The target is an acyl carrier protein from Nonomuraea: MDELTTAVRAAWEQSLNVSVGDDADFFRLGGDSMKAITICAKVEESCQVRPRLRVLFDNPRFDAYVNAVSEIVREKRP

We start from this antibody Fv, numbered sequentially along each chain: VH: EVKLEESGGGLVQPGGSMKLSCAASGFMFQLLAYDWVRQSPEKGLEWVAEIEDKANNYAIHYAESVKGRFTVSRDDSKSSVYLQMNSLRAEDTGIYYCSGLAMFYWGQGTLVTVSA VL: QVVLTQSPGIMSASPGEKVTITCSASSSVKHVYWFQQKPGTSPKLWIYSTDILASGVPARFRGSGSGTSYSLTISRMEAEDAATYYCQQSVDGRATFGGGTKLEIK

Predicted starting complex, target first:
Amino acid sequence: MDELTTAVRAAWEQSLNVSVGDDADFFRLGGDSMKAITICAKVEESCQVRPRLRVLFDNPRFDAYVNAVSEIVREKRP
Amino acid sequence: EVKLEESGGGLVQPGGSMKLSCAASGFMFQLLAYDWVRQSPEKGLEWVAEIEDKANNYAIHYAESVKGRFTVSRDDSKSSVYLQMNSLRAEDTGIYYCSGLAMFYWGQGTLVTVSA
Amino acid sequence: QVVLTQSPGIMSASPGEKVTITCSASSSVKHVYWFQQKPGTSPKLWIYSTDILASGVPARFRGSGSGTSYSLTISRMEAEDAATYYCQQSVDGRATFGGGTKLEIK
């Protein structure tokens, strides 16, 4: 399991207060605008990039969100 | 929850200037990006500009139709977003909305009329 | 920039009819959002991420599509569904809207 997936899962689990599987859906798990903001802040803390909120809303399935964040992190590489 | 209220619209002559304000209430203002969207009978909804939060360096984007004439800004200490409009044209006439959180929240709009 | 073309521009439907509104993108996009607007009110987010209903939106609404072709469907038209619907996409903070579809009740 790569470090990015681990960090993003922790961000979701801490913000949503539930276990998060690969096929979990942010909205089905009770996600809302506040939790989305929190997740983005935790991702920034772990990954040094802060995804736009729309990235989460456009990729609400956990595995899809990890892939979207991975693309953003790759674009940031020095 | 975020609530948005636009103000500053009115009647202005072509070539004139006007500044719109958007007051937000809610504890997450500084963490959000904000958009200006306008509406006219001829064009429907038209995105105008976006300003990002501090974590994204307050990055700004404009629609081509307003670039060079409009300036968006924000003041996080006042929970406010602004749109300075210069060199106004008749086609800028419309209702101007402030919108936030990936357009989940919209204000009531303020009417701008550009007429000789 | 991505141009969104909605069809039809205006239509009428009787109560109980199936309604389909389309949104075509000039180039491939990842998702389309839909907004409902009634006269004298601000737009409301209706469907986001192509197929997710916003809070309070009746289950008779459905969004679908991918690439350049997207649609909003009402399985059974109701009088309260009469409104103008706009599709929207956004990439890197730059949004564009479709021209709108005015849906009227017969």

Every structure and every effect on binding described here comes from computation, not from experiment.

Our first variant is light-chain Y33T, in CDR-L1, where the tyrosine lies against the target's Arg54 and hydrogen-bonds to its Asp58. Predicted affinity is lower, and the complex can no longer be modelled reliably. Threonine keeps a hydroxyl but is probably too short to reach either partner.

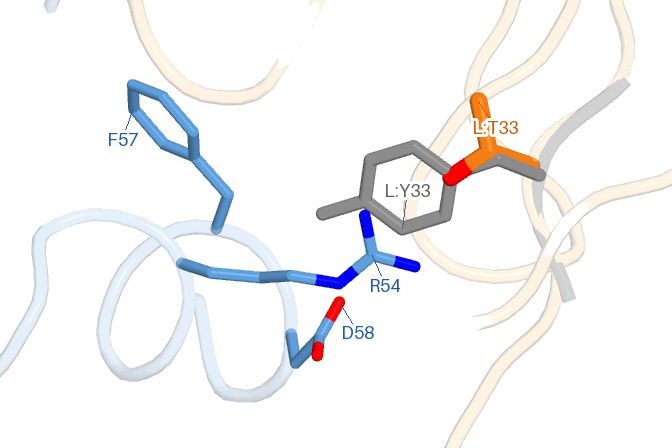
Light-chain Y33T is laid onto the parent's pose, with the old side chain gray, the new one orange, and target Arg54, Phe57 and Asp58 blue. These views use one predicted model apiece and draw its polar contacts as dashes; a bond that most other predictions lack is treated as absent in the text.

Now take light-chain G93E, in CDR-L3, where the glycine only grazes target Arg52. The variant ranks about level with the parent sequence, so we keep glycine. The glutamate does rest against Arg52 and form a salt bridge, but the cost of desolvating and ordering it may cancel that gain.

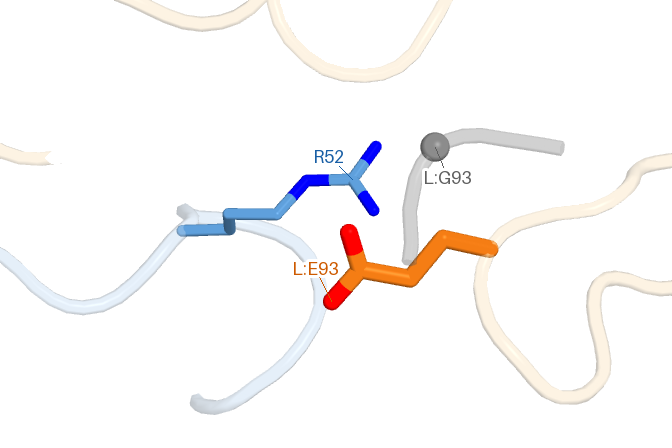
Light-chain G93E is shown beside target Arg52.

In CDR-L2, light-chain S49G removes a serine that hydrogen-bonds to the backbone of target Phe57. Predicted affinity is essentially unchanged, and serine stays. Glycine merely brushes target Phe57 and Asp58, which suggests that this hydrogen bond adds little.

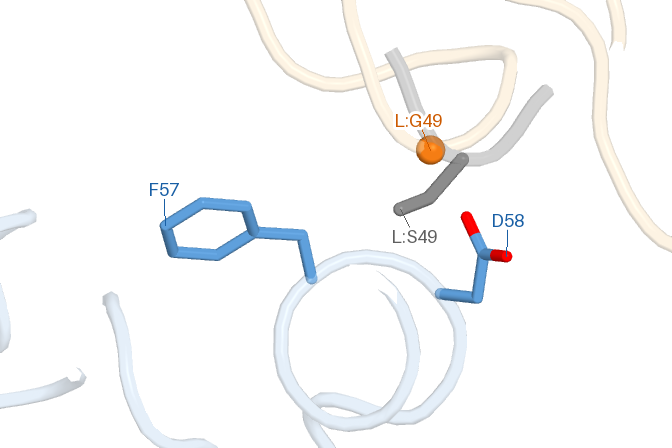
Light-chain S49G appears with target Phe57 and Asp58.

Heavy-chain E52Y, in CDR-H2, replaces a glutamate that lies against target Arg52 and forms a salt bridge with it. This variant is predicted to bind far worse, with no dependable binding geometry. Tyrosine presumably gives up the charge pairing while adding bulk that is hard to accommodate.

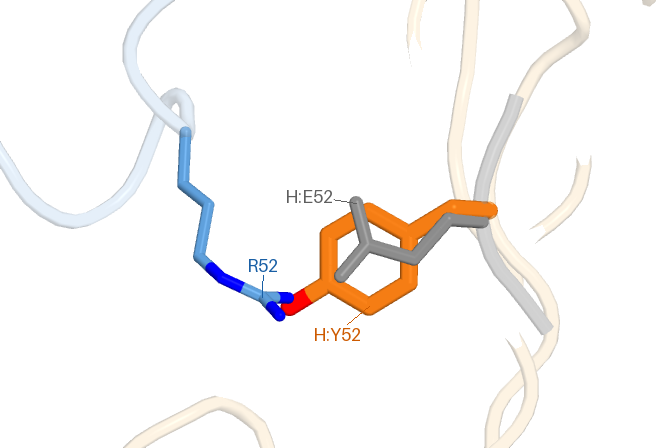
Heavy-chain E52Y is overlaid on the parent's pose, next to target Arg52.

We return to light-chain Tyr33, still engaging target Arg54 and Asp58, with Y33Q. It ranks far worse, and the antibody's placement becomes uncertain. Glutamine can form hydrogen bonds, but it probably cannot stand in for a flat ring that covers an arginine and holds a hydroxyl in position.

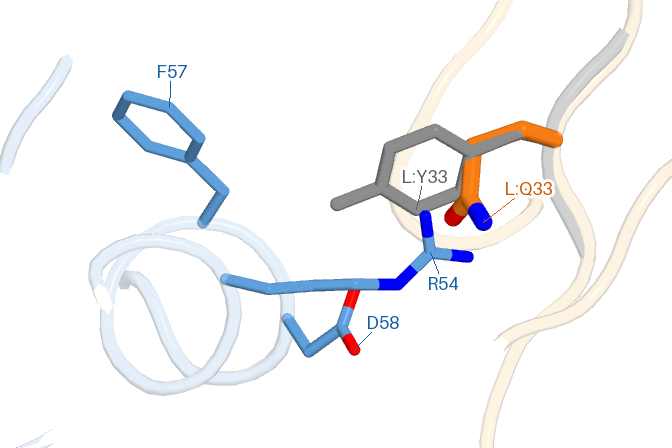
Light-chain Y33Q is laid onto the parent's pose, with target Arg54, Phe57 and Asp58.

Heavy-chain L101F changes a CDR-H3 leucine that touches target Ser33, Ile37 and Leu53. By the score it is roughly a tie, so the parent sequence stands. Phenylalanine keeps Ser33 and Leu53 but trades Ile37 for the target's Ala36 and Phe57, while light-chain Ile52 loses touch with target Phe27. One set of hydrophobic contacts seems to replace another of similar worth.

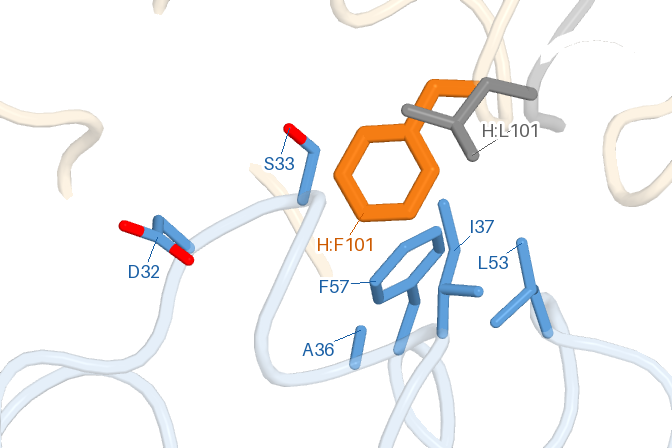
Heavy-chain L101F is shown among target Asp32, Ser33, Ala36, Ile37, Leu53 and Phe57.

Further along that loop, heavy-chain F104S replaces a phenylalanine resting on target Phe57. Predicted affinity is higher, and this becomes the parent sequence. The serine hydrogen-bonds to target Ser33, and light-chain Tyr33 and Tyr48 both gain contact with Phe57. The old ring may have been keeping those tyrosines from settling against it.

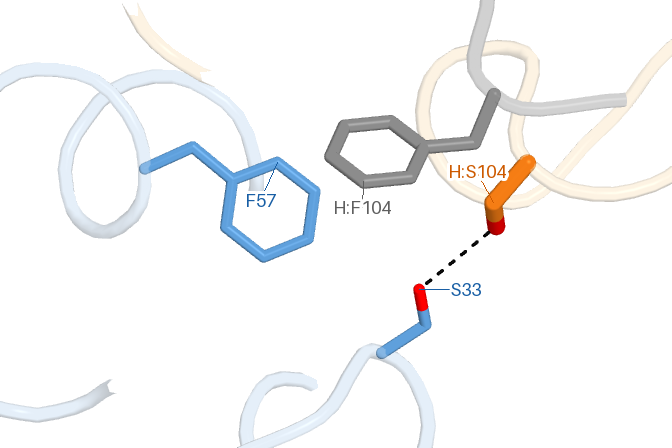
Heavy-chain F104S appears with target Ser33 and Phe57.

Light-chain Y48R alters a framework tyrosine that now touches target Phe27 and Phe57 and hydrogen-bonds to target Ser33. The variant is far inferior by the score and yields no trustworthy model of the complex. A flexible, charged arginine is probably a poor match for this aromatic patch.

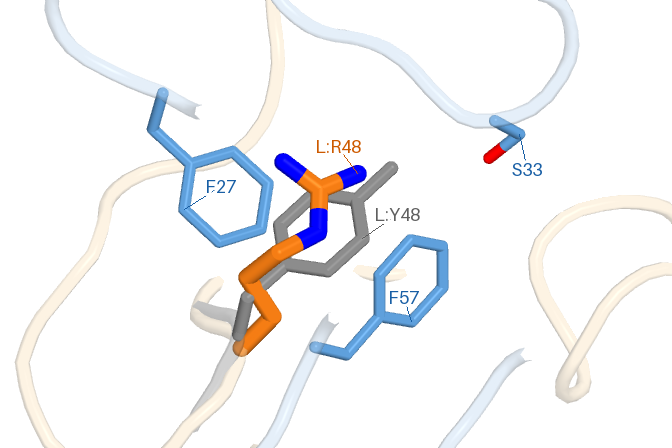
Light-chain Y48R is overlaid on the parent's pose, with target Phe27, Ser33 and Phe57.

Next door, light-chain S49L replaces the serine bonded to the backbone of target Phe57. Predicted affinity is much lower, and no clear binding arrangement emerges. Since glycine is tolerated here in the starting design, crowding by leucine is a likelier cause than the missing hydrogen bond.

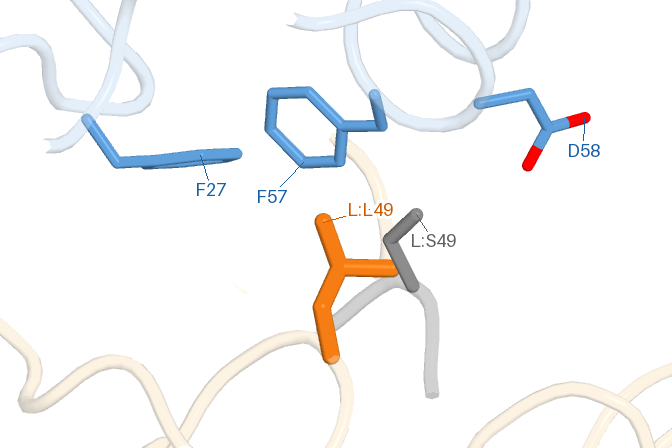
Light-chain S49L is shown near target Phe27, Phe57 and Asp58.

Light-chain Y33F removes just the hydroxyl from a tyrosine that now contacts target Arg54 and Phe57 and hydrogen-bonds to Asp58. It is predicted to bind worse. The ring keeps only Phe57. Elsewhere, light-chain Ser49 and Gln88 lose their hydrogen bonds to the target's Phe57 backbone and Arg54, respectively, and heavy-chain Met28 leaves target Ile37. The hydroxyl therefore seems to help align the wider interface.

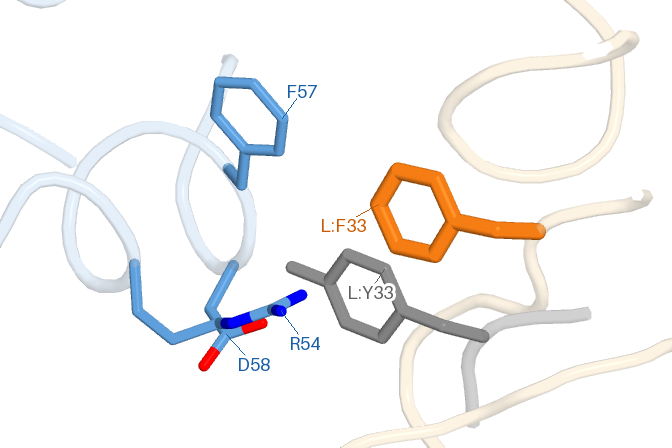
Light-chain Y33F appears with target Arg54, Phe57 and Asp58.

With light-chain Y33R, a positive charge replaces that same tyrosine among target Arg54, Phe57 and Asp58. This ranks far worse, and the model cannot place the antibody with any certainty. Arginine could in principle pair with Asp58, but it lacks the aromatic ring and may be repelled by Arg54.

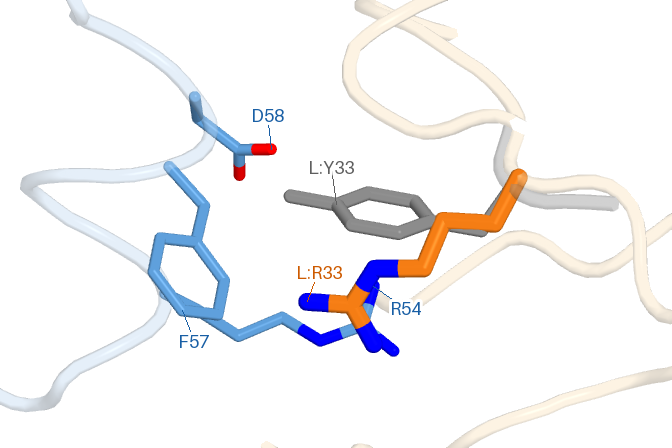
Light-chain Y33R is laid onto the parent's pose, beside target Arg54, Phe57 and Asp58.

Back in CDR-H2, heavy-chain N56H changes an asparagine that only skims target Arg50 and Lys76. The variant is predicted to bind better and becomes the parent sequence. Histidine hydrogen-bonds to the backbone of Arg50 and lies against target Arg52. Meanwhile, heavy-chain Val2 gains contact with target Met34, and heavy-chain Glu52 loses its packing against Arg52. The likely advantage is that an imidazole offers both a hydrogen-bonding nitrogen and a flat face for an arginine.

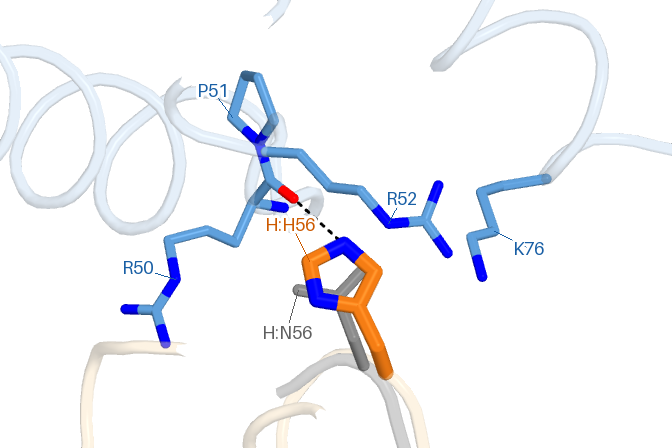
Heavy-chain N56H is shown with target Arg50, Pro51, Arg52 and Lys76.

Light-chain Y33H puts an imidazole in place of the tyrosine that meets target Arg54, Phe57 and Asp58. Predicted affinity is far lower, and the binding mode is left unresolved. Histidine is aromatic, but being smaller and more polar, it probably reproduces neither tyrosine's packing nor its reach.

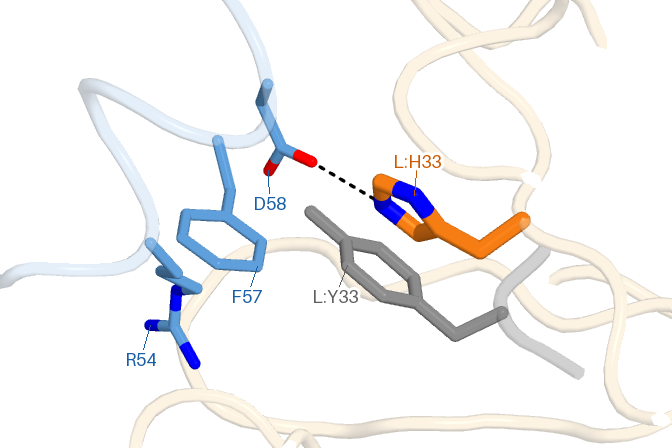
Light-chain Y33H appears beside target Arg54, Phe57 and Asp58.

Heavy-chain S104G removes the CDR-H3 serine that hydrogen-bonds to target Ser33. It is superior by the score, and we carry it forward as the parent sequence. Glycine makes no lasting contact itself, but heavy-chain Ala102 now meets target Arg54, and heavy-chain Met103 meets target Ser33 and Ile37. In exchange, heavy-chain Val2 leaves target Met34, heavy-chain Leu101 leaves Ser33, and the backbone of heavy-chain Leu31 loses a hydrogen bond to target Arg50. Glycine's small size and flexibility plausibly let the loop seat its other residues better.

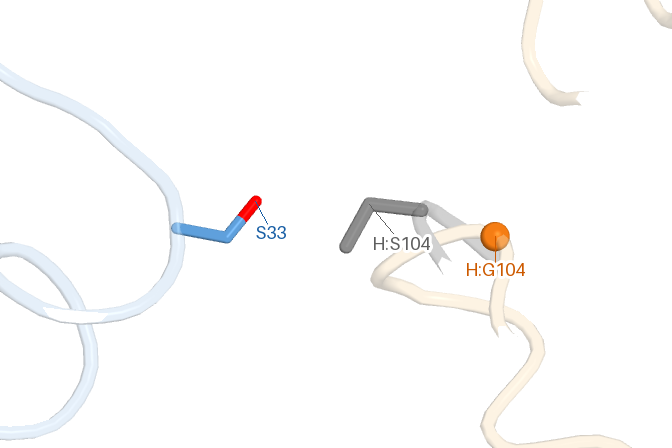
Heavy-chain S104G is shown next to target Ser33.

Light-chain A95Y enlarges a CDR-L3 alanine that has no consistent contact with the target. The variant ranks far worse. Tyrosine scarcely reaches target Arg54, heavy-chain Ala102 shifts from Arg54 to target Phe57, and heavy-chain Met103 loses target Ser33 and Ile37. The added bulk appears to act indirectly, by disturbing CDR-H3.

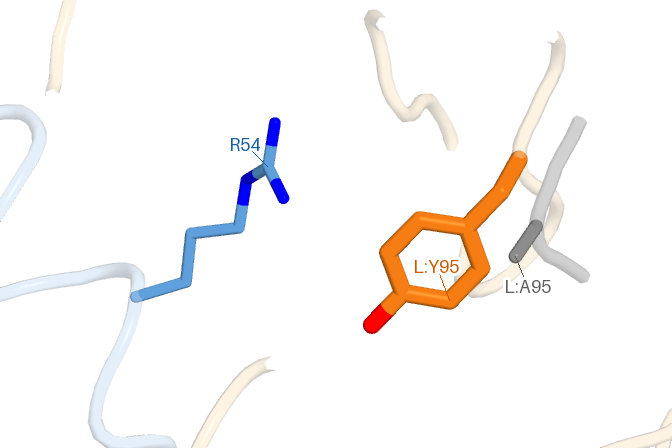
Light-chain A95Y appears with target Arg54.

The best design overall thus carries heavy-chain N56H and F104G, the latter reached by way of serine. It ranks far better than the starting design, although its interface is predicted with only moderate confidence. Here is its sequence: VH: EVKLEESGGGLVQPGGSMKLSCAASGFMFQLLAYDWVRQSPEKGLEWVAEIEDKAHNYAIHYAESVKGRFTVSRDDSKSSVYLQMNSLRAEDTGIYYCSGLAMGYWGQGTLVTVSA VL: QVVLTQSPGIMSASPGEKVTITCSASSSVKHVYWFQQKPGTSPKLWIYSTDILASGVPARFRGSGSGTSYSLTISRMEAEDAATYYCQQSVDGRATFGGGTKLEIK

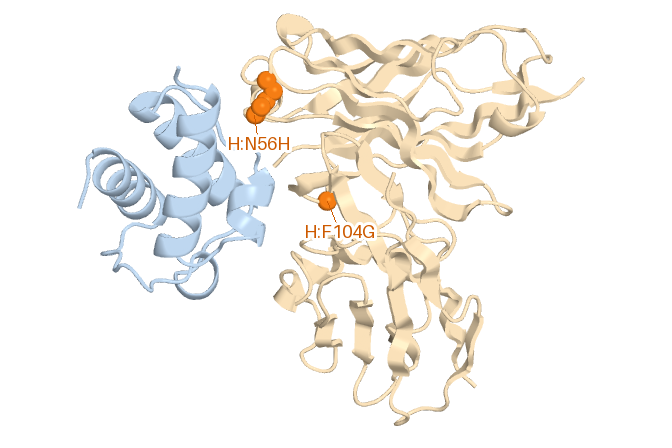
The whole final complex shows the target in pale blue, the antibody in pale orange, and the side chains that differ from the start as orange spheres.

So what does this target want from a binder? Around its Arg54, Phe57 and Asp58, the predictions favor aromatic packing combined with hydrogen bonding. Light-chain Tyr33 supplies both, and every replacement tried ranks worse, even phenylalanine. Light-chain Tyr48 does a similar job at target Phe57 and Ser33, while light-chain Gln88 hydrogen-bonds to Arg54.

At the target's Arg50 and Arg52, the favored design offers salt bridges from heavy-chain Asp53 and Glu52, along with the polar ring of heavy-chain His56. It covers target Ile37 with hydrophobic side chains, namely heavy-chain Met28, Leu31, Leu32 and Met103, although none of these is tested by mutation.

The predictions also favor leaving room: glycine at heavy-chain 104, serine or glycine at light-chain 49, and alanine over tyrosine at light-chain 95. They argue against bulk at those positions, against arginine in place of light-chain Tyr33 or Tyr48, and against trading heavy-chain Glu52 for a large neutral ring.